Mutational analysis of a minibinder against a DUF306 domain-containing protein

The target was a DUF306 domain-containing protein from Corynebacterium.

Target sequence: MNRNDFYIGAWGSSEPHQPHLVFADAGAVSGSDGCNRLMGQWTVEDGVITFSQMASTMMYCESADTWLRGAVTAYVQGDVLHIADSEGKEIGTLPKDYTADG

Starting binder sequence: SNYLNSNGEFTPDGLWDAVFEYISTSKSIDADELYDFIKEQFKEAGVTIKMKKEKGGIAIIRLYRKKTGHLLAKLTVTDNTIIIKLFPEPN

In silico complex, binder last:
């Protein structure tokens, strides 16, 4: 298994209003923070994922916890993606989505 | 363009898909390149597209419905982010 195959796939839940990310080949990432759509690039070095070139929509969602919008880095432990902000503080987790086969 | 509805017109989903293609195929965000890319994708889609550069390396791209002048979208572009604000059209 090469380094990138380990990360490829869906994390979190694609159900409405749920945070999720889909990692794809060529460093593409897309998803939602539960309110706004997200897209961008990802790279990995020494087990640390870094997100870059991020774009999002800007909509108002009452009562949404949009913590995923703050994602800057991440790492995988077990089958869980642990996400941190720009200060390195863990802000949430996304479990691997084994149902997102296409 | 692949980002238009069946009537050949602008849609918010089409804009999102076009921006995602730009991000996926570019080494970095460049406001002039993004502006030119969006103009090409929507050049006959019934919209007017304008860009204004602001202080601090920020560029604002606005899309308007040509027939009504209604603001449809605003992209706030920096060297590492794009924020897309959509504006609902009245009936």
């Amino acid at each position: 298994m090469n380094r990138n195959d380990f990360y490829i796939g869906a994390w979190g839940s694609s159900e409405p209003h749920q945070p999720h990310l889909v990692f794809a080949d060529a460093g593409a990432v897309s998803g939602s923070d539960g309110c706004n759509r997200l897209m961008g690039q990802w790279t990995v070095e020494d087990g640390v994922i870094t997100f870059s070139q991020m774009a999002s929509t800007m909509m108002y969602c009452e009562s949404a916890d949009t913590w995923l919008r703050g994602a800057v880095t991440a790492y995988v432990q077990g089958d869980v993606l642990h996400i941190a902000d720009s200060e390195g503080k863990e802000i949430g987790t996304l479990p691997k989505d084994y149902t997102a086969d296409g | 363009s692949n980002y238009l509805n069946s009537n050949g017109e602008f849609t918010p989903d089409g804009l999102w898909d076009a921006v995602f293609e730009y991000i996926s195929t570019s080494k970095s965000i460049d406001a002039d390149e993004l502006y030119d890319f969006i103009k090409e994708q929507f050049k006959e889609a019934g919209v007017t597209i304008k860009m204004k550069k602001e202080k601090g390396g920020i560029a604002i791209i606005r899309l308007y419905r040509k027939k009504t002048g209604h603001l449809l979208a605003k992209l706030t572009v920096t060297d590492n982010t794009i924020i897309i604000k959509l504006f609902p059209e009245p009936n």

All structures and binding outcomes described here were predicted computationally, and none was measured.

1. The first design, p.Thr81Val + p.Lys85Leu, altered binder strand 4, where Thr81 grazed target Met54 and Lys85 lay against target Met58. In the prediction, the pair appeared to impair binding, and the starting binder remained the incumbent. No reliable complex emerged, so the contacts offered no explanation.

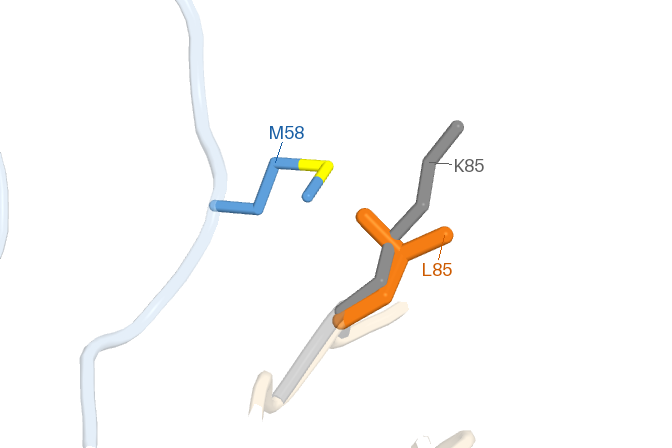
Close-up of p.Lys85Leu beside target Met58, with the old side chain in gray, the new one in orange and the target in blue. The close-ups each come from a single predicted structure, whose polar contacts are dashed; the text follows the consensus of the predictions, so the two can differ.

2. In binder helix 1, p.Trp16Val + p.Phe20Ile replaced two aromatic residues. Trp16 had covered target Arg37, Leu38, Met39, Ser56 and Thr57, while Phe20 met target Ser30 and Met39. Their predicted effect on binding was to weaken it, and both were discarded. The binder could not be placed with confidence, but the smaller side chains plausibly buried less of this surface.

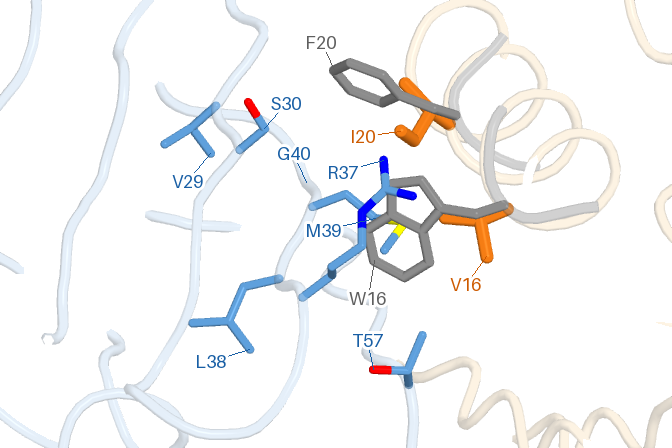
The mutations p.Trp16Val + p.Phe20Ile near target Ser30, Arg37, Leu38, Met39 and Thr57.

3. The design p.Ile29Gln + p.Ile82Glu changed a binder loop residue resting on target Gln53 and a strand 4 residue that contacted target Ala55 and formed backbone hydrogen bonds with target Met54 and Ser56. Computed binding deteriorated versus the incumbent, which was retained. The bound arrangement was uncertain, although burying a charge beside the target's nonpolar Ala55 may have been costly.

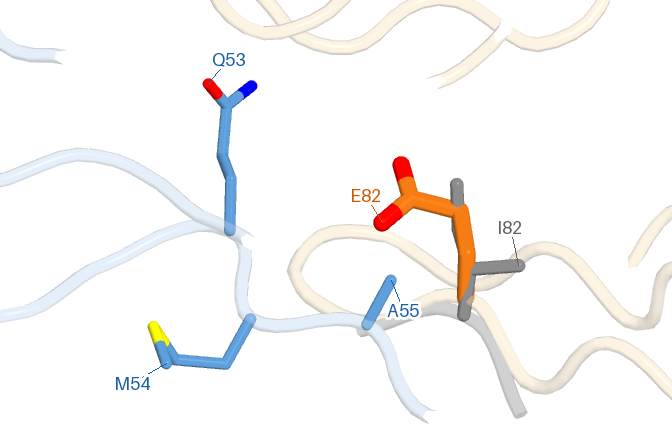
The mutation p.Ile82Glu with target Gln53, Met54 and Ala55.

4. The mutations p.Ser24Lys + p.Ile83Lys affected binder helix 1, where Ser24 brushed target Ala28 and Gln41, and strand 4, where Ile83 leaned on target Met58. When they were introduced into the incumbent, predicted binding improved, and both were carried forward. Binder Lys24 settled against target Ala28, while Lys83 kept the Met58 contact and hydrogen-bonded to target Ser56; binder Asn80 lost its backbone bond to target Met54. Lysine's long hydrocarbon stem and polar tip may have suited these mixed surfaces, though neither mutation was tested alone.

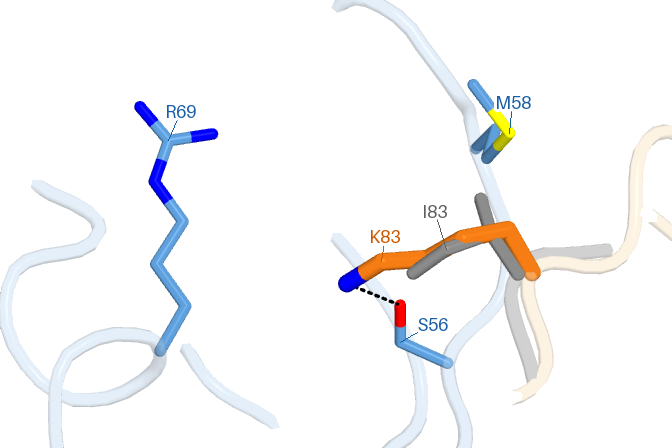
The mutation p.Ile83Lys with target Ser56, Met58 and Arg69.

5. The design p.Ser28Tyr + p.Thr81Ile enlarged a binder loop residue at the edge of target Gln53 and a strand 4 residue skimming target Met54. With these mutations, the binder was predicted to bind less tightly, and neither was kept. Both new side chains stayed marginal, and binder Asn80 regained its backbone bond to target Met54, so the contacts did not account for the decline.

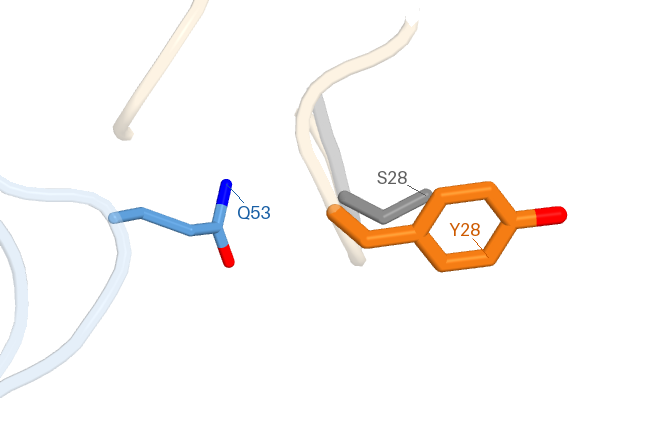
The mutation p.Ser28Tyr beside target Gln53.

6. In p.Ser28Asn + p.Lys83Phe, the same loop serine near target Gln53 changed along with the binder lysine engaging target Ser56 and Met58. The pair appeared to impair modelled binding and was set aside. Binder Asn28 remained peripheral, while Phe83 preserved the contact with target Met58 but could not hydrogen-bond to Ser56, a possible source of the loss.

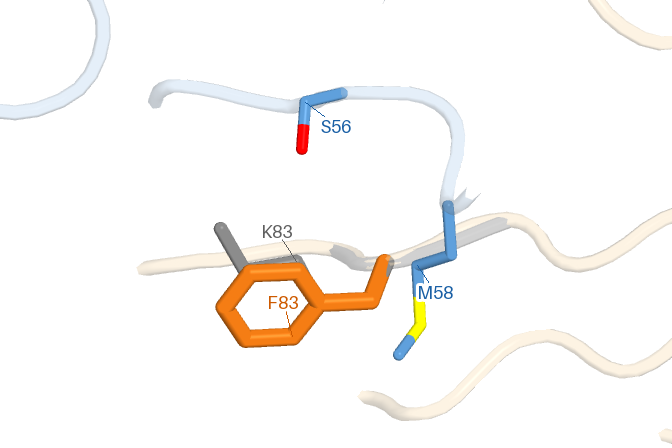
The mutation p.Lys83Phe with target Ser56 and Met58.

7. The design p.Asp13Tyr + p.Ser26Lys replaced the binder's helix 1 aspartate, salt-bridged to target Arg37, and a loop serine joined to target Gln41 by a backbone hydrogen bond. What this did to predicted binding was weaken it greatly, so the incumbent stood. No dependable structure resulted, but losing the charge pair was a reasonable suspect.

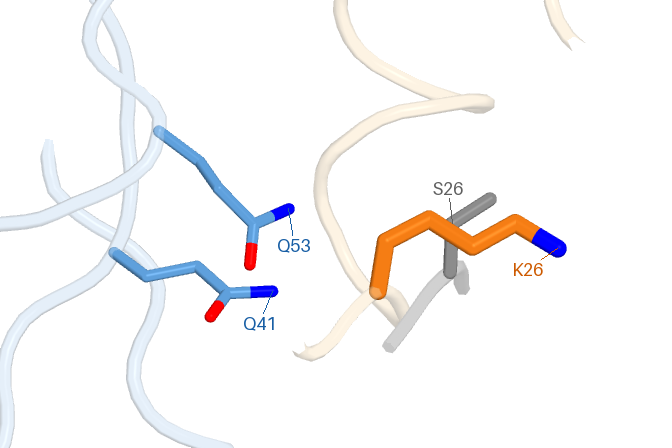
The mutation p.Ser26Lys with target Gln41 and Gln53.

8. Next came p.Ile23Val + p.Ile84Arg. In binder helix 1, Ile23 had rested on target Met39 and Gly40, with a backbone hydrogen bond to Gln41; in strand 4, Ile84 had paired its backbone with target Ser56 and Met58. Computed binding deteriorated sharply versus the incumbent, and both were rejected. The complex was too uncertain to interpret, although valine may have left a gap, or arginine may have disturbed the strand pairing.

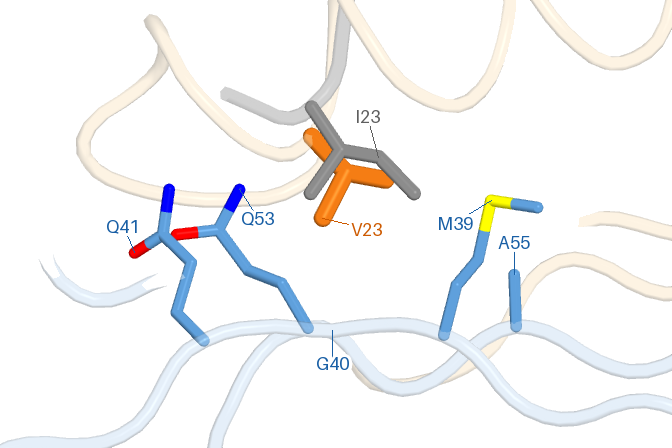
The mutation p.Ile23Val among target Met39, Gly40, Gln41, Gln53 and Ala55.

9. The design p.Trp16Phe + p.Phe20Val shrank the helix 1 tryptophan spanning two target strands and the phenylalanine then touching target Ala28, Ser30 and Met39. When these entered the incumbent, predicted binding was severely weakened, and the design was dropped. Binder Phe16 still reached target Arg37, Met39 and Thr57, but not Leu38 or Ser56. Binder Val20 met only target Met39, and binder Ile23 shifted its packing from Met39 to Gln41. Thinner coverage of this patch probably contributed.

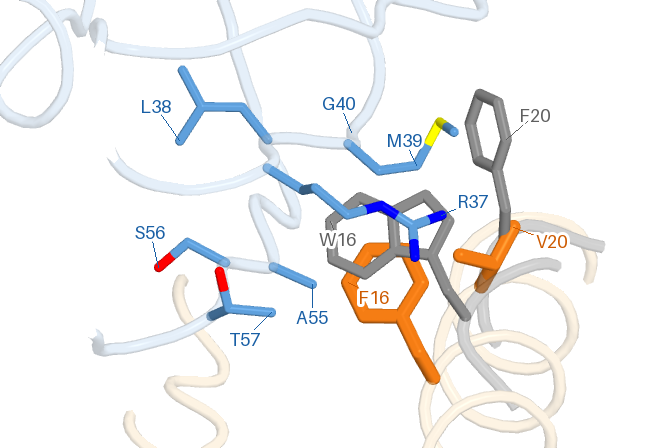
The mutations p.Trp16Phe + p.Phe20Val near target Arg37, Leu38, Met39, Ser56 and Thr57.

10. In p.Asp13Phe + p.Lys83Phe, aromatic rings replaced the binder's salt-bridge partner for target Arg37 and its lysine beside target Ser56 and Met58. With both, the binder was expected to bind far less tightly, and neither was adopted. Binder Phe13 only grazed target Arg37, and Phe83 retained just target Met58. The decline exceeded that of design 6, which shared p.Lys83Phe, suggesting that the salt bridge mattered.

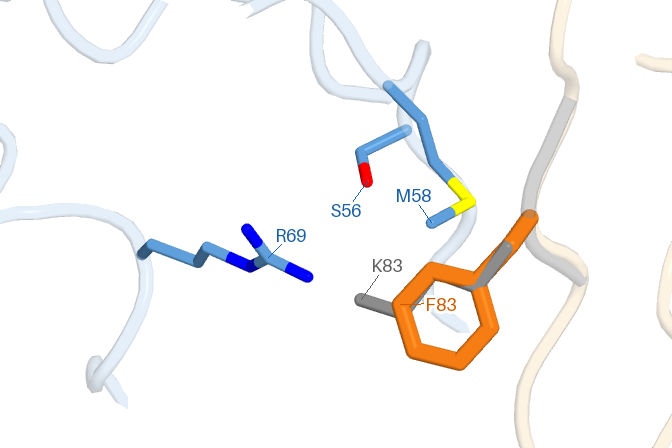
The mutation p.Lys83Phe with target Ser56, Met58 and Arg69.

11. The design p.Phe20Val + p.Ile38Leu changed the helix 1 ring lying on target Ala28, Ser30 and Met39, and a binder helix 2 residue without persistent target contact. It appeared to improve predicted binding and became the incumbent. Binder Val20 touched only target Met39, and binder Leu38 stayed off the interface. Binder Trp16 and Ile23 gained target Ala55, binder Lys24 moved from target Ala28 to Met39, and binder Val19 and Ile23 lost Met39. The helix may have reseated around the smaller residue, and the contrast with design 9 implicated the loss of Trp16 there.

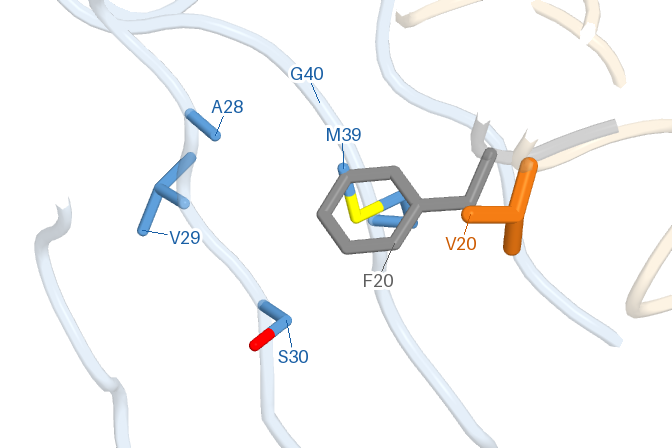
The mutation p.Phe20Val near target Ala28, Ser30 and Met39.

12. The mutations p.Lys27Ser + p.Ser28Lys swapped neighbouring binder loop residues, each in glancing contact with target Gln53. Their computed effect was to leave binding about as it was, and the incumbent was kept. Both replacements remained peripheral, which probably explained why moving the charge mattered little.

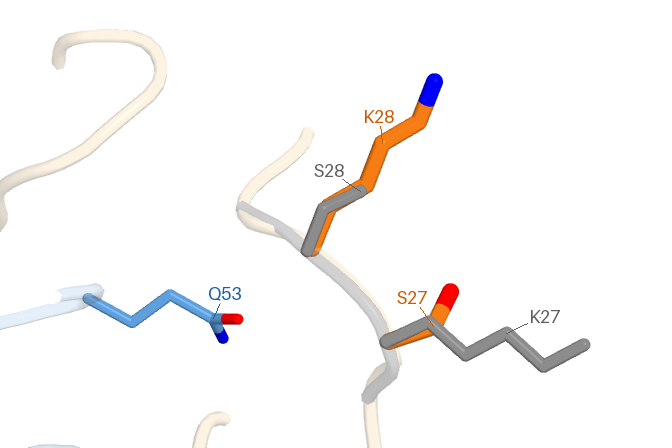
The mutations p.Lys27Ser + p.Ser28Lys beside target Gln53.

13. The design p.Asp13Tyr + p.Lys83Glu removed the binder aspartate paired with target Arg37 and reversed the charge of binder Lys83, which by then contacted only target Met58. Predicted binding deteriorated markedly versus the incumbent, and both were discarded. Binder Tyr13 scarcely reached target Arg37, whereas Glu83 still lay on target Met58. The broken salt bridge was again a likely cause, though the charge reversal could have contributed.

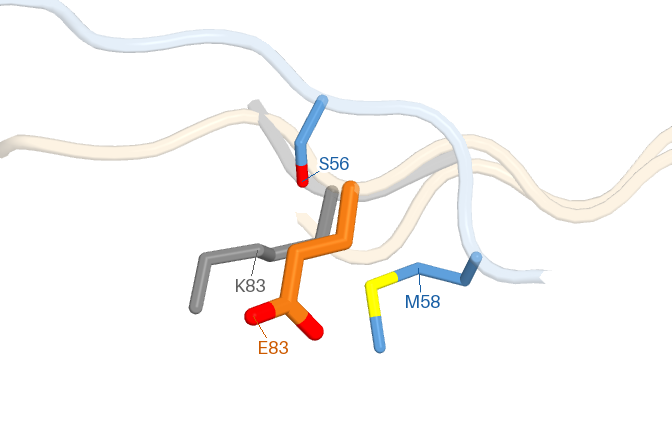
The mutation p.Lys83Glu with target Ser56 and Met58.

14. In binder strand 4, p.Ile82Tyr + p.Lys83His replaced the residues lying on target Ala55 and Met58, respectively. When they were introduced, modelled binding was greatly weakened, and the incumbent stood. Binder Tyr82 kept its backbone pairing and Ala55 contact, adding packing and a hydrogen bond with target Gln53, while His83 retained target Met58. Hydrogen bonds from the binder loops to Gln53 rearranged, and binder Ile23 lost target Ala55. Despite its added contacts, the ring may have crowded this site.

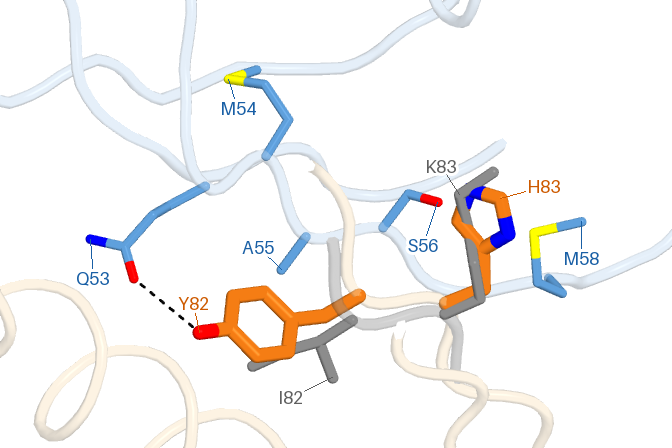
The mutations p.Ile82Tyr + p.Lys83His with target Gln53, Met54, Ala55, Ser56 and Met58.

15. The design p.Ile23Met + p.Lys85Arg altered binder Ile23, then touching target Gly40 and Ala55 with a backbone hydrogen bond to Gln41, and binder Lys85, by then only brushing target Met58. With these, the binder was predicted to bind about as tightly, and neither was carried forward. Binder Met23 contacted target Met39, Gln53 and Ala55, Arg85 stayed marginal, and binder Ile29, Asp79 and Asn80 gained hydrogen bonds to target Gln53. Flexible methionine seemingly traded one set of contacts for a comparable one.

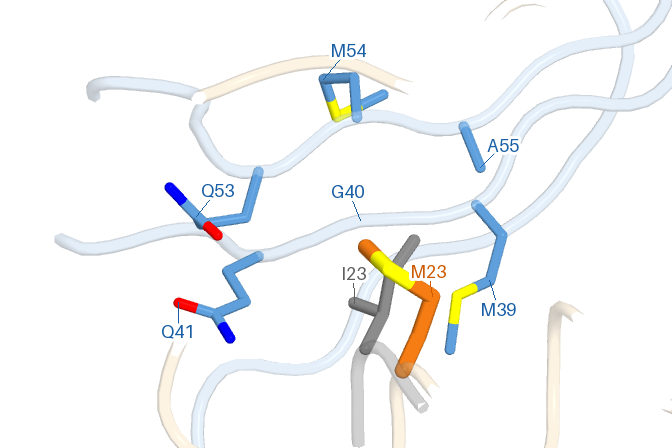
The mutation p.Ile23Met among target Met39, Gly40, Gln41, Gln53 and Ala55.

16. In p.Val20Ala + p.Leu86Phe, the helix 1 valine on target Met39 was shortened, and a strand 4 leucine lacking steady target contact was enlarged. The pair appeared to improve computed binding and became the incumbent. Binder Ala20 still met target Met39, and Phe86 reached target Thr57. Binder Val19 and Ile23 regained target Met39 as Lys24 left it; Trp16 and Ile23 lost target Ala55, and Ile23 gained a backbone hydrogen bond to target Gln53. Either a closer helix or the new aromatic contact could have been responsible.

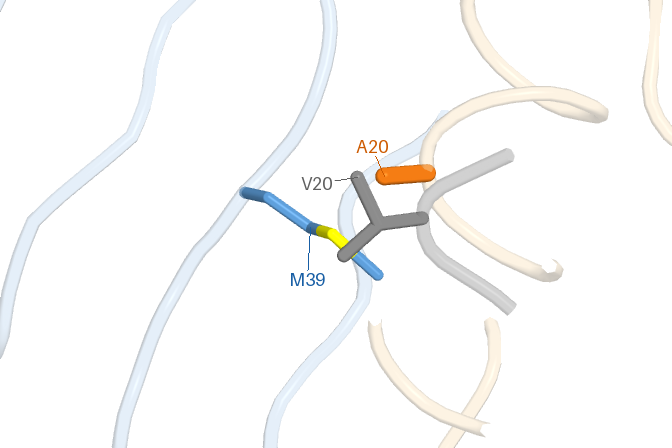
The mutation p.Val20Ala beside target Met39.

17. The design p.Ile23Leu + p.Lys27Glu changed binder Ile23, which covered target Met39, Gly40 and Gln41 and bonded to Gln53, and a loop lysine skimming that same Gln53. Its predicted effect on binding was to weaken it, and it was rejected. Binder Leu23 packed against target Met39 alone, its backbone bond switching to Gln41, while Glu27 remained peripheral. Leucine's different branching may have fitted less well, though a charge effect was not excluded.

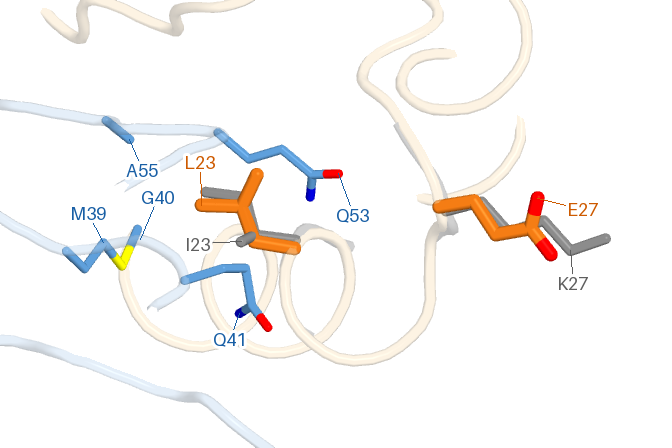
The mutations p.Ile23Leu + p.Lys27Glu near target Met39, Gly40, Gln41 and Gln53.

18. The mutations p.Ser28Ala + p.Ile82Phe replaced the binder loop serine near target Gln53 and the strand 4 isoleucine on target Ala55. With them, the binder was predicted to bind far less tightly, and the incumbent remained. Binder Ala28 stayed marginal, while Phe82 kept the isoleucine's contacts and, like Ile23, pressed against target Gln53. Binder Lys85 regained target Met58, but Asn80 lost its backbone bond to target Met54. As in design 14, an aromatic ring was plausibly too bulky here.

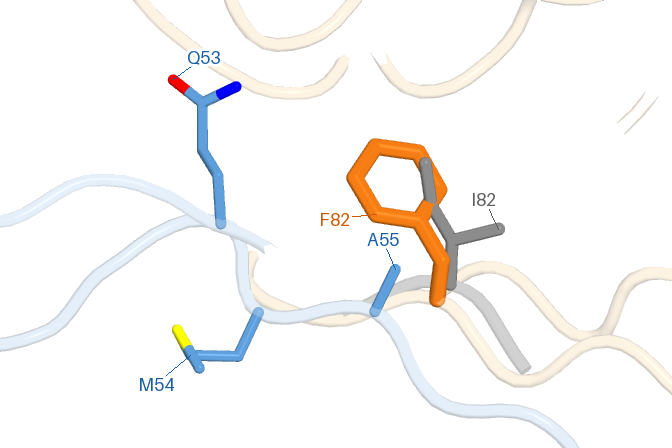
The mutation p.Ile82Phe with target Gln53, Met54 and Ala55.

The highest-ranked variant was design 16, whose predicted binding far surpassed that of the start and whose interface was modelled with confidence. It carried p.Phe20Ala + p.Ser24Lys + p.Ile38Leu + p.Ile83Lys + p.Leu86Phe.

Final binder sequence: SNYLNSNGEFTPDGLWDAVAEYIKTSKSIDADELYDFLKEQFKEAGVTIKMKKEKGGIAIIRLYRKKTGHLLAKLTVTDNTIKIKFFPEPN

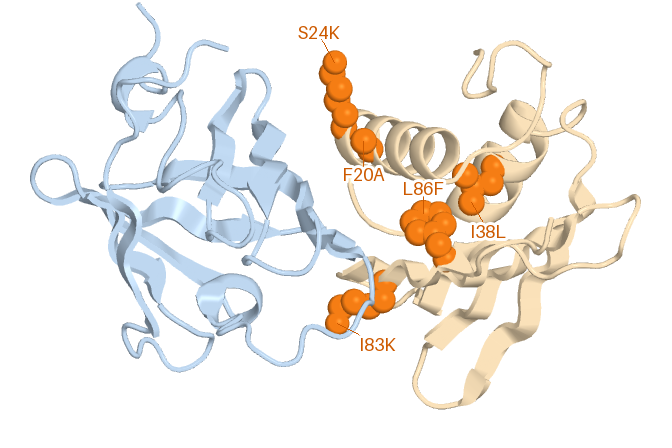
The final complex, with the target in pale blue, the binder in pale orange and side chains differing from the start as orange spheres.

Overall, the predictions favored a binder that paired its backbone at Asn80, Ile82 and Ile84 with target Met54, Ser56 and Met58, while laying helix 1 across target Met39. Because mutations came in pairs, individual preferences remained inferences. On the helix, these were an acidic residue at 13 for target Arg37, a broad tryptophan at 16, a small nonpolar residue at 20, and isoleucine, or perhaps methionine, at 23. On the strand, they were isoleucine at 82 and 84, lysine at 83 beside target Met58, and phenylalanine at 86 reaching target Thr57. The predictions disfavored aromatic residues at binder positions 13, 82 and 83, smaller residues at 16, and charges at 82 or 84, and no design altering the peripheral positions 27, 28, 81 or 85 brought a gain.